# Antibody replacements on an ArsR family regulator

The binder, an antibody Fv, covered a largely helical surface of an ArsR family transcriptional regulator from a Candidatus Woesearchaeota archaeon. There, glutamates and lysines lay among leucines, a valine and a tyrosine. Structures and effects were all computed predictions, with nothing measured at the bench.

Target: MSKISEEKITKIKEEILSVLYEKSPKALFTKNIADLVIRDITFTQKLLLELEKKNLVSQVSKNSKGQDYLARKRWKLNPKVYSTYQKLV

Starting Fv: VH: EVQLVESGGGLVQPGGSLRLSCAASGFILIIYSIHWVRQAPGKGLEWVASIFAANDDTYYADSVKGRFTISADTSKNTAYLQMNSLRAEDTAVYYCARIHLVPSSGGSVALAYWGQGTLVTVSS VL: DIQMTQSPSSLSASVGDRVTITCRASQSIGNYLAWYQQKPGKAPKLLIYSASTLQSGVPSRFSGSRSGTDFTLTISSLQPEDFATYYCQQAYRKPGPYTFGQGTKVEIK

Backbone model:
């Protein structure tokens, strides 16, 4: 089992952000993102949590009662990040 | 492919102002922090300021607090350093630099990408 | 503020020598330390981050280590292109300042 370099992890994070931009306004499940960037779901979720901690992405909870419950998380770009991509990409 | 280009340096009198620009290409600036580091002629490196534009988080060295303002125009992929009340000791080459990694909880704020620098000379 | 005390301030060495440069942090910074190389008229180049992780493209003769608040950059066999000034920088995850050591100039003997 090889260690993934920090440089490669940064590239994967950039891919995740690009995918979320391309599929906006649709929020994507972690599995969908993992498939699009061709990585396993657990690793993809770890990276998404790191990006959320830095205010680049947000989770979208789904519950008809508004409760913060999900067995599976959906993700989108934060609005400031989305608008930046829209102007530059 | 990652490139940073500083501009706006020049000669200015004490008490004057300058605005430096750092034009970024090959990456989206809002997802990284951008730093200004300066080097007086014949001296070492001094960290000056940083910005993480996604949060508008800004930080300054004590030597420049209240006089310098770091900012970013994310739509132009450009960071700025507004320098006011300039002093002779602010004379330096000013570099902009980008952190190595997309920020993480365990990540280093190591500066992997640097511009060429722009010279600011403060003298009468 | 976290002070970074770098030593020596300069040294002379021959090609093939083992060179060691040290930085001491005034308080614990974990592994949040970077090493840079700078040649005259050029921007600094990142060599090592997180105390011991080599930046991509940096030769394996460079290594970094930590013992408590003492950090060491080692060049196992000095090459002609390694004559430069070296800086440490604390990059502790708390907000700045992200202070540099004063530098170590490595000169040809």
């Amino acid at each position: 089992m090889s260690k993934i370099s920090e440089e490669k992890i940064t590239k994967i994070k950039e891919e995740i952000l690009s995918v979320l931009y391309e599929k906006s306004p649709k929020a994507l499940f972690t599995k969908n993102i993992a498939d699009l960037v061709i990585r396993d779901i657990t690793f993809t979720q770890k990276l998404l949590l790191e990006l959320e901690k830095k205010n680049l992405v947000s989770q979208v909870s789904k519950n008809s009662k508004g409760q913060d419950y999900l067995a599976r998380k959906r993700w989108k770009l934060n609005p400031k990040v989305y608008s930046t991509y829209q102007k530059l990409v | 492919e990652v490139q940073l280009v500083e501009s706006g340096g020049g000669l200015v009198q004490p008490g004057g102002s300058l605005r430096l620009s750092c034009a970024a290409s090959g990456f989206i600036l809002i997802i990284y922090s951008i730093h200004w580091v300066r080097q007086a002629p014949g001296k070492g490196l001094e960290w000056v300021a940083s910005i993480f534009a996604a949060n508008d988080d800004t930080y300054y060295a004590d030597s420049v607090k209240g006089r310098f303002t770091i900012s970013a125009d994310t739509s132009k992929n450009t960071a700025y350093l507004q320098m006011n009340s300039l002093r002779a000791e602010d004379t330096a080459v000013y570099y902009c630099a980008r952190i190595h990694l997309v920020p993480s909880s365990g990540g280093s704020v190591a500066l992997a990408y640097w511009g060429q620098g722009t010279l600011v000379t403060v003298s009468s | 503020d976290i002070q970074m005390t770098q030593s020596p301030s300069s040294l002379s060495a021959s090609v093939g020598d083992r060179v060691t440069i040290t930085c001491r942090a005034s308080q614990s910074i974990g592994n949040y330390l970077a090493w840079y190389q700078q040649k005259p008229g050029k921007a600094p180049k990142l060599l090592i981050y997180s105390a011991s992780t080599l930046q991509s493209g940096v030769p394996s003769r460079f290594s970094g280590s930590r013992s408590g608040t003492d950090f060491t950059l080692t060049i196992s066999s000095l090459q002609p292109e390694d004559f430069a000034t070296y800086y440490c920088q604390q990059a502790y995850r708390k907000p700045g300042p992200y202070t540099f050591g004063q530098g170590t100039k490595v000169e040809i003997k």

H: and L: mark the antibody's heavy and light chains, and unprefixed residues belong to the target. Numbering is sequential along each chain. Each variant was built on, and compared with, the baseline: the best design so far.

## 1. H:I30R + H:S104K

Evaluated H:I30R + H:S104K. Predicted verdict: a large loss. In CDR-H1, H:I30 had packed against K80, V81 and T84, while H:S104 in CDR-H3 had rested on E50. The variant could not be placed reliably. Arginine may have been unwelcome beside positive K80 and nonpolar V81, though either replacement could have been responsible.

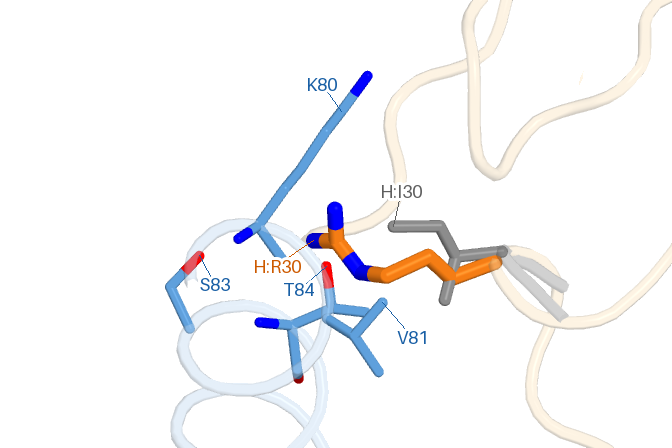
H:I30R overlaid on the earlier pose near K80, V81 and T84, with the old side chain gray, the new one orange and target residues blue. The close-ups each come from a single predicted structure, whose polar contacts are dashed; some don't hold up in repeat predictions, and the text doesn't count them.

## 2. H:Y32F + H:N55V

In simulations, H:Y32F + H:N55V bound far less favorably than the baseline. H:Y32 in CDR-H1 had packed on T10 and hydrogen-bonded to E14, and H:N55 in CDR-H2 had hydrogen-bonded to the target's N55. No dependable pose emerged. Both replacements removed a polar group, so losing either bond was a plausible cause.

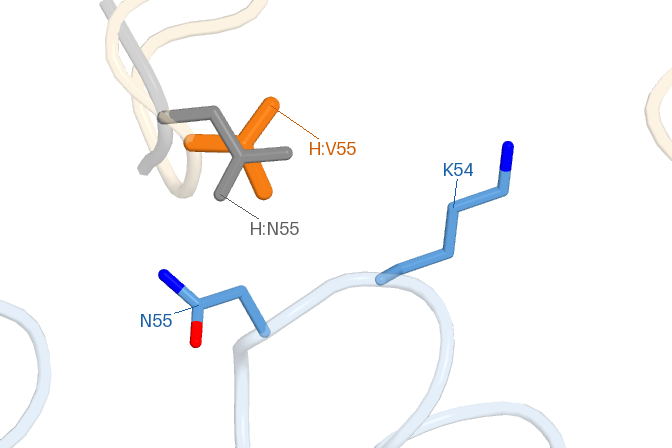
H:N55V overlaid on the earlier pose beside target K54 and N55.

## 3. H:A54Q + H:V102L

Following H:A54Q + H:V102L, the target was predicted to be bound worse than by the baseline. H:A54 in CDR-H2 had only grazed K54, N55, L56 and K80. H:V102 in CDR-H3 had packed on T10 and K13, its backbone bonded to T10. The new pose was uncertain; polar glutamine may have suited L56 poorly, or leucine may have had the wrong shape.

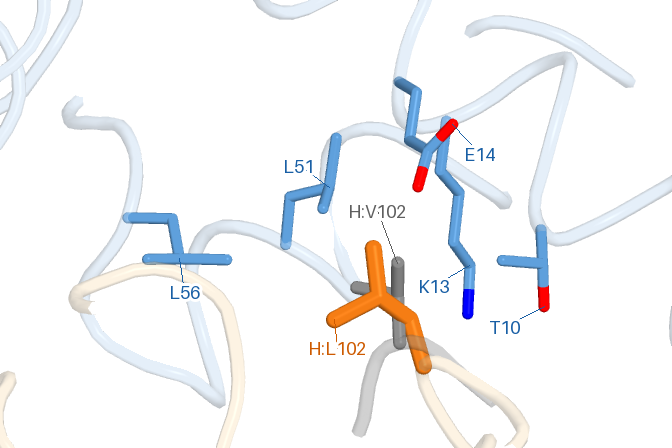
H:V102L near T10, K13 and E14.

## 4. H:F52Y + H:A54V

Evaluated H:F52Y + H:A54V. Predicted verdict: a large gain. In CDR-H2, H:F52 had packed on K54 and L56. Tyrosine kept the K54 contact and added a hydrogen bond to its backbone, while H:V54 took up packing on L56. The pair seemed to supply both a polar anchor and nonpolar cover. Elsewhere, H:L101 gained contact with T10, while H:I30 lost V81 and framework H:T74 lost T84. This variant became the baseline.

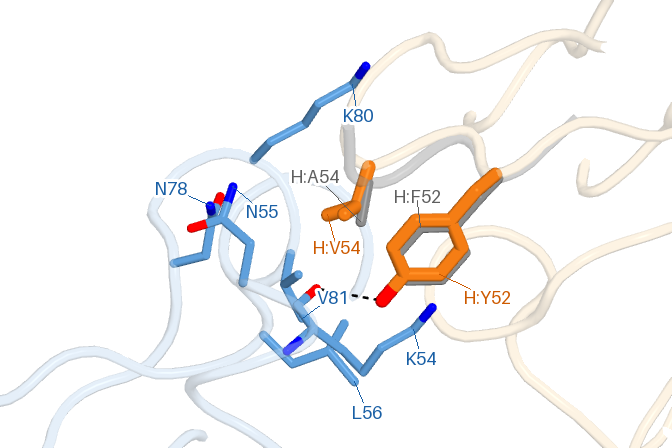
H:F52Y and H:A54V beside K54, N55 and L56.

## 5. H:I30L + H:L101E

The modelled H:I30L + H:L101E variant bound much less favorably than the baseline. H:I30 had lain against K80 and T84. H:L101 in CDR-H3 had packed on T10, K13 and L51, with a backbone bond to T10. Placement became unreliable. Glutamate may have been repelled by nearby E6 and E14, although the reshaped H:30 could also have mattered.

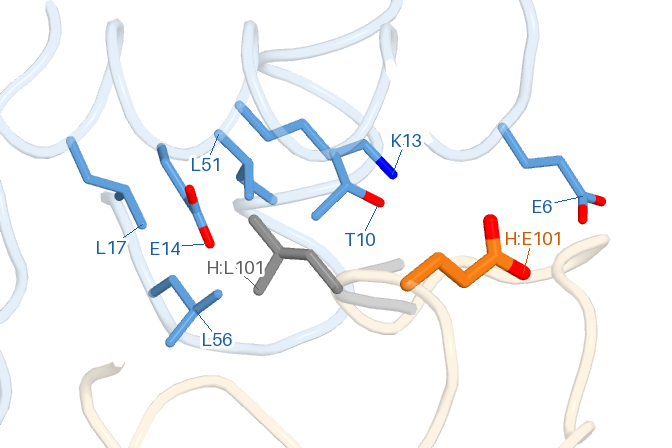
H:L101E among E6, T10, K13, E14 and L51.

## 6. H:V54T + L:Y49F

After H:V54T + L:Y49F, predicted binding fell far below the baseline, and the pose was unresolved. Threonine put a hydroxyl where valine had packed on L56. Phenylalanine took one from framework L:Y49, which had packed on E6 and bonded to its backbone. Either change in polarity could have been costly.

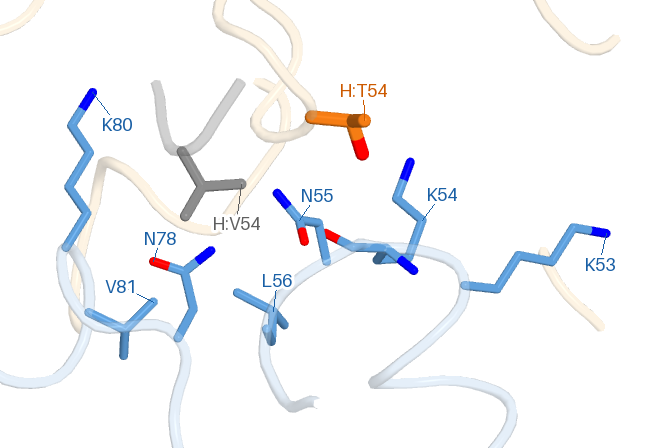
H:V54T overlaid on the earlier pose near N55, L56 and K80.

## 7. H:L101A + L:Q55Y

Evaluated H:L101A + L:Q55Y. Predicted verdict: a gain. Alanine gave up leucine's contacts with T10, K13 and L51, and only brushed E6 and T10. In CDR-L2, tyrosine just reached E7, where glutamine had made no lasting contact. H:I30 regained V81, H:T74 again bonded to T84, and H:H100 bonded to E6, while L:Y49 lost its backbone bond there. The local contacts did not explain the gain; perhaps the Fv settled better overall. Both replacements were carried forward.

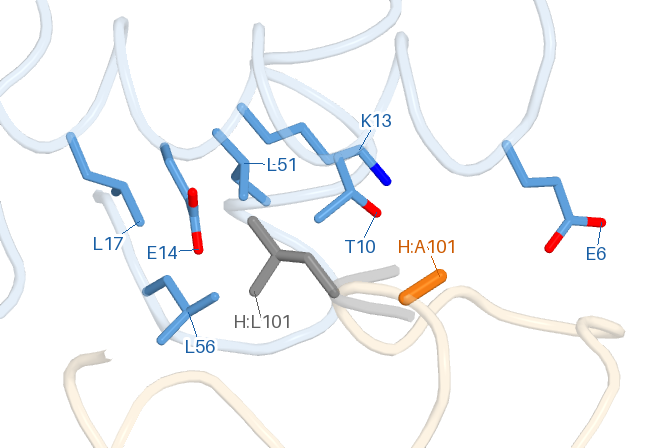
H:L101A near E6, T10, K13 and L51.

## 8. H:I28V + H:Y52I

In simulations, H:I28V + H:Y52I bound far less favorably than the baseline, with no trustworthy pose. Valine shortened the CDR-H1 side chain that had packed on Y85 and L88. Isoleucine removed the ring and hydroxyl that had held K54. Reduced reach at either site may have loosened the fit.

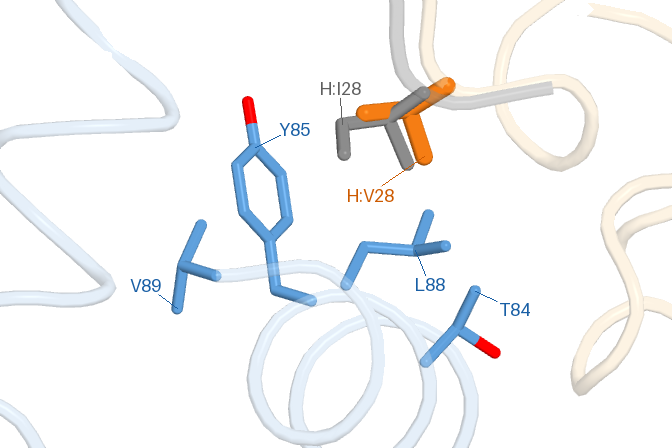
H:I28V near Y85 and L88.

## 9. H:Y32K + L:S56R

Following H:Y32K + L:S56R, the target was expected to be bound much worse than by the baseline. H:Y32 had engaged T10 and E14, while L:S56 in CDR-L2 had skimmed E7. Positive charges might have paired with those glutamates, yet no reliable pose formed. Flexible lysine may have been a poor substitute for tyrosine's rigid ring and hydroxyl, though arginine's part was unknown.

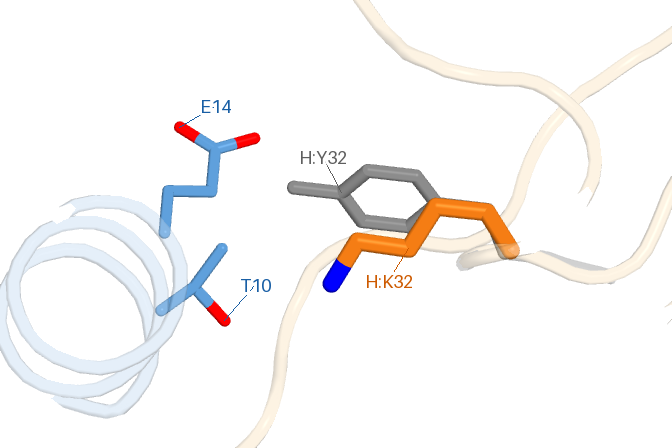
H:Y32K overlaid on the earlier pose beside T10 and E14.

## 10. H:I31L + H:V102I

Evaluated H:I31L + H:V102I. Predicted verdict: a gain. In CDR-H1, leucine packed on L17 and L56 as isoleucine had. H:I102 kept valine's packing on T10 and K13 and its backbone bond to T10, while L:Y49 recovered its bond to the E6 backbone. With the same partners, the benefit may have come from a closer nonpolar fit. Isoleucine also kept valine's beta branch, unlike the leucine in variant 3. This became the baseline.

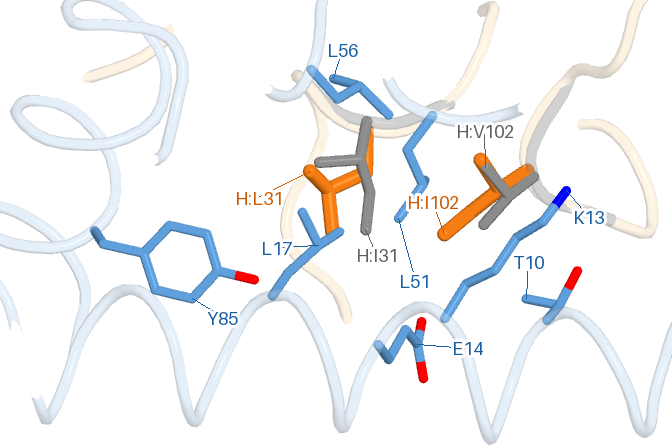
H:V102I and H:I31L near T10, K13, L17 and L56.

## 11. H:N55L + L:Y55K

The modelled H:N55L + L:Y55K variant bound far less favorably than the baseline. Leucine touched target N55 but could not hydrogen-bond as asparagine had. L:Y55 had by now packed on E7, whereas lysine found no stable partner despite its opposite charge. H:V54 also lost L56, and H:S108 in CDR-H3 lost its bonds to E6, suggesting that both patches had loosened.

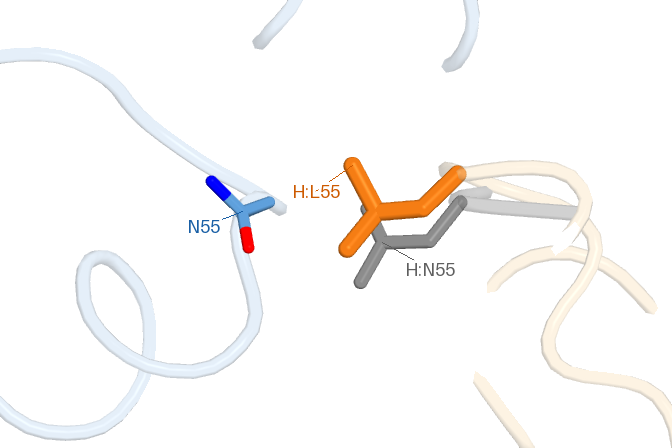
H:N55L beside target N55.

## 12. H:L31R + L:Y49M

After H:L31R + L:Y49M, predicted binding was much worse than the baseline's, and the pose was uncertain. Arginine brought a charge to where leucine had covered nonpolar L17 and L56. Methionine lacked the ring and hydroxyl of L:Y49, which had packed on and bonded to both E6 and E7. Either mismatch might have sufficed.

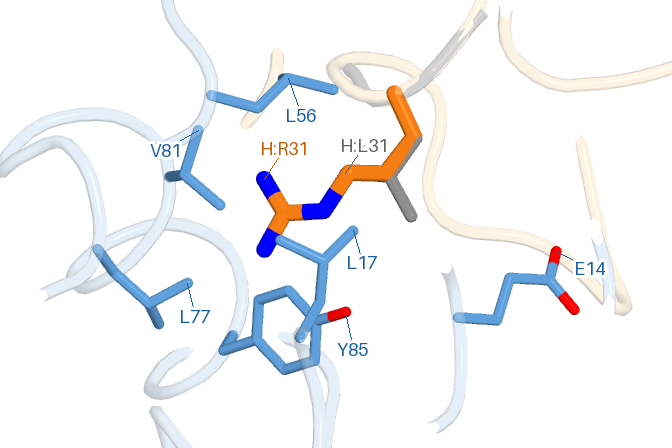
H:L31R overlaid on the earlier pose near E14, L17 and L56.

## 13. H:V54I + H:S108G

Evaluated H:V54I + H:S108G. Predicted verdict: a loss. Isoleucine extended valine's L56 packing to N55 and K80, while glycine lost serine's backbone and side-chain bonds to E6. H:H100 gained packing on E6, and H:I30 lost V81. The wider contact at H:54 may have meant crowding, or glycine may have left CDR-H3 too flexible.

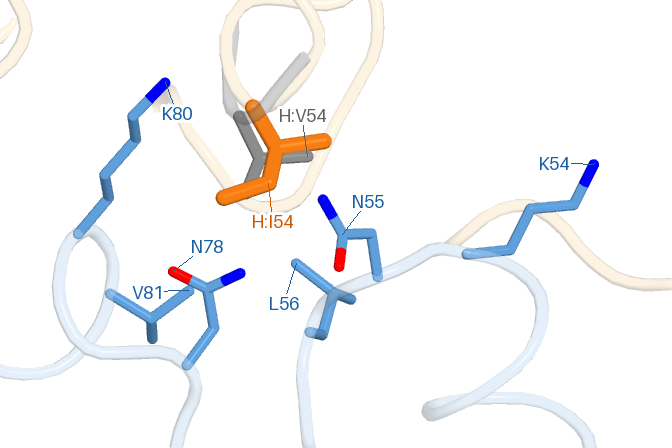
H:V54I near N55, L56 and K80.

## 14. H:V54P + H:S108N

In simulations, H:V54P + H:S108N bound about as favorably as the baseline, which was retained. Proline kept the L56 packing and added N55, while asparagine only grazed E6, to which serine had bonded. H:H100 gained packing on E6, and L:Y49 lost its backbone bond there. Either the effects offset each other or serine's bonds were dispensable.

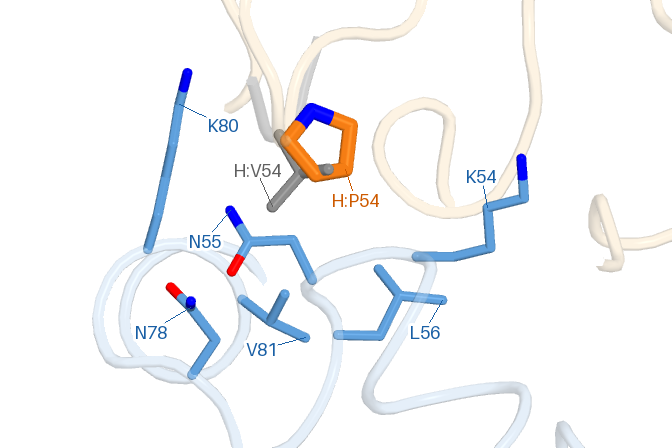
H:V54P near N55 and L56.

## 15. H:N55Q + H:A101S

Following H:N55Q + H:A101S, the target was predicted to be bound far worse than by the baseline. The longer glutamine touched target N55 without asparagine's hydrogen bond. Serine bonded to E6, where alanine had packed, and H:H100 gained packing there. However, H:Y52 lost its hold on K54, and H:S108 lost its backbone bond to E6. Disturbance of CDR-H2 may have outweighed the new contacts.

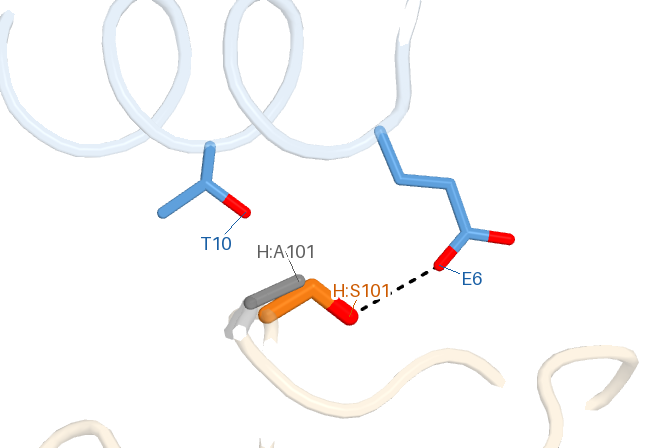
H:A101S beside E6 and T10.

## The best design

Variant 10 was the best overall, carrying H:I31L + H:F52Y + H:A54V + H:L101A + H:V102I + L:Q55Y. Its interface was modelled with confidence, and its predicted binding was far better than that of the starting Fv.

Final Fv: VH: EVQLVESGGGLVQPGGSLRLSCAASGFILILYSIHWVRQAPGKGLEWVASIYAVNDDTYYADSVKGRFTISADTSKNTAYLQMNSLRAEDTAVYYCARIHAIPSSGGSVALAYWGQGTLVTVSS VL: DIQMTQSPSSLSASVGDRVTITCRASQSIGNYLAWYQQKPGKAPKLLIYSASTLYSGVPSRFSGSRSGTDFTLTISSLQPEDFATYYCQQAYRKPGPYTFGQGTKVEIK

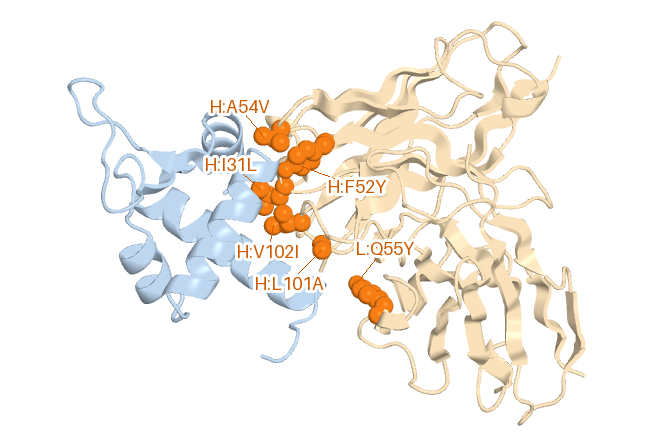
The whole final complex, with the target pale blue, the binder pale orange and side chains that differ from the start as orange spheres.

## What this target wants

Replacements always came in pairs, so preferences at single positions remained inferences. The predictions favored nonpolar side chains on the target's nonpolar patches: isoleucine at H:28 against Y85 and at H:30 against V81, and leucine at H:31 against L17 and L56. They also favored compact valine, or possibly proline, at H:54 on L56, and isoleucine at H:102 along T10 and K13. Small alanine served at H:101.

Polar sites favored neutral hydrogen-bonding groups with the right reach: H:Y32 for E14, H:Y52 for the K54 backbone, H:N55 for target N55, and L:Y49 for E6 and E7, with L:Y55 packing alongside.

The predictions argued against replacing those tyrosines or H:N55, and against polar side chains at H:54. Although the surface was rich in charge, every variant that introduced a charged residue was predicted to bind far worse.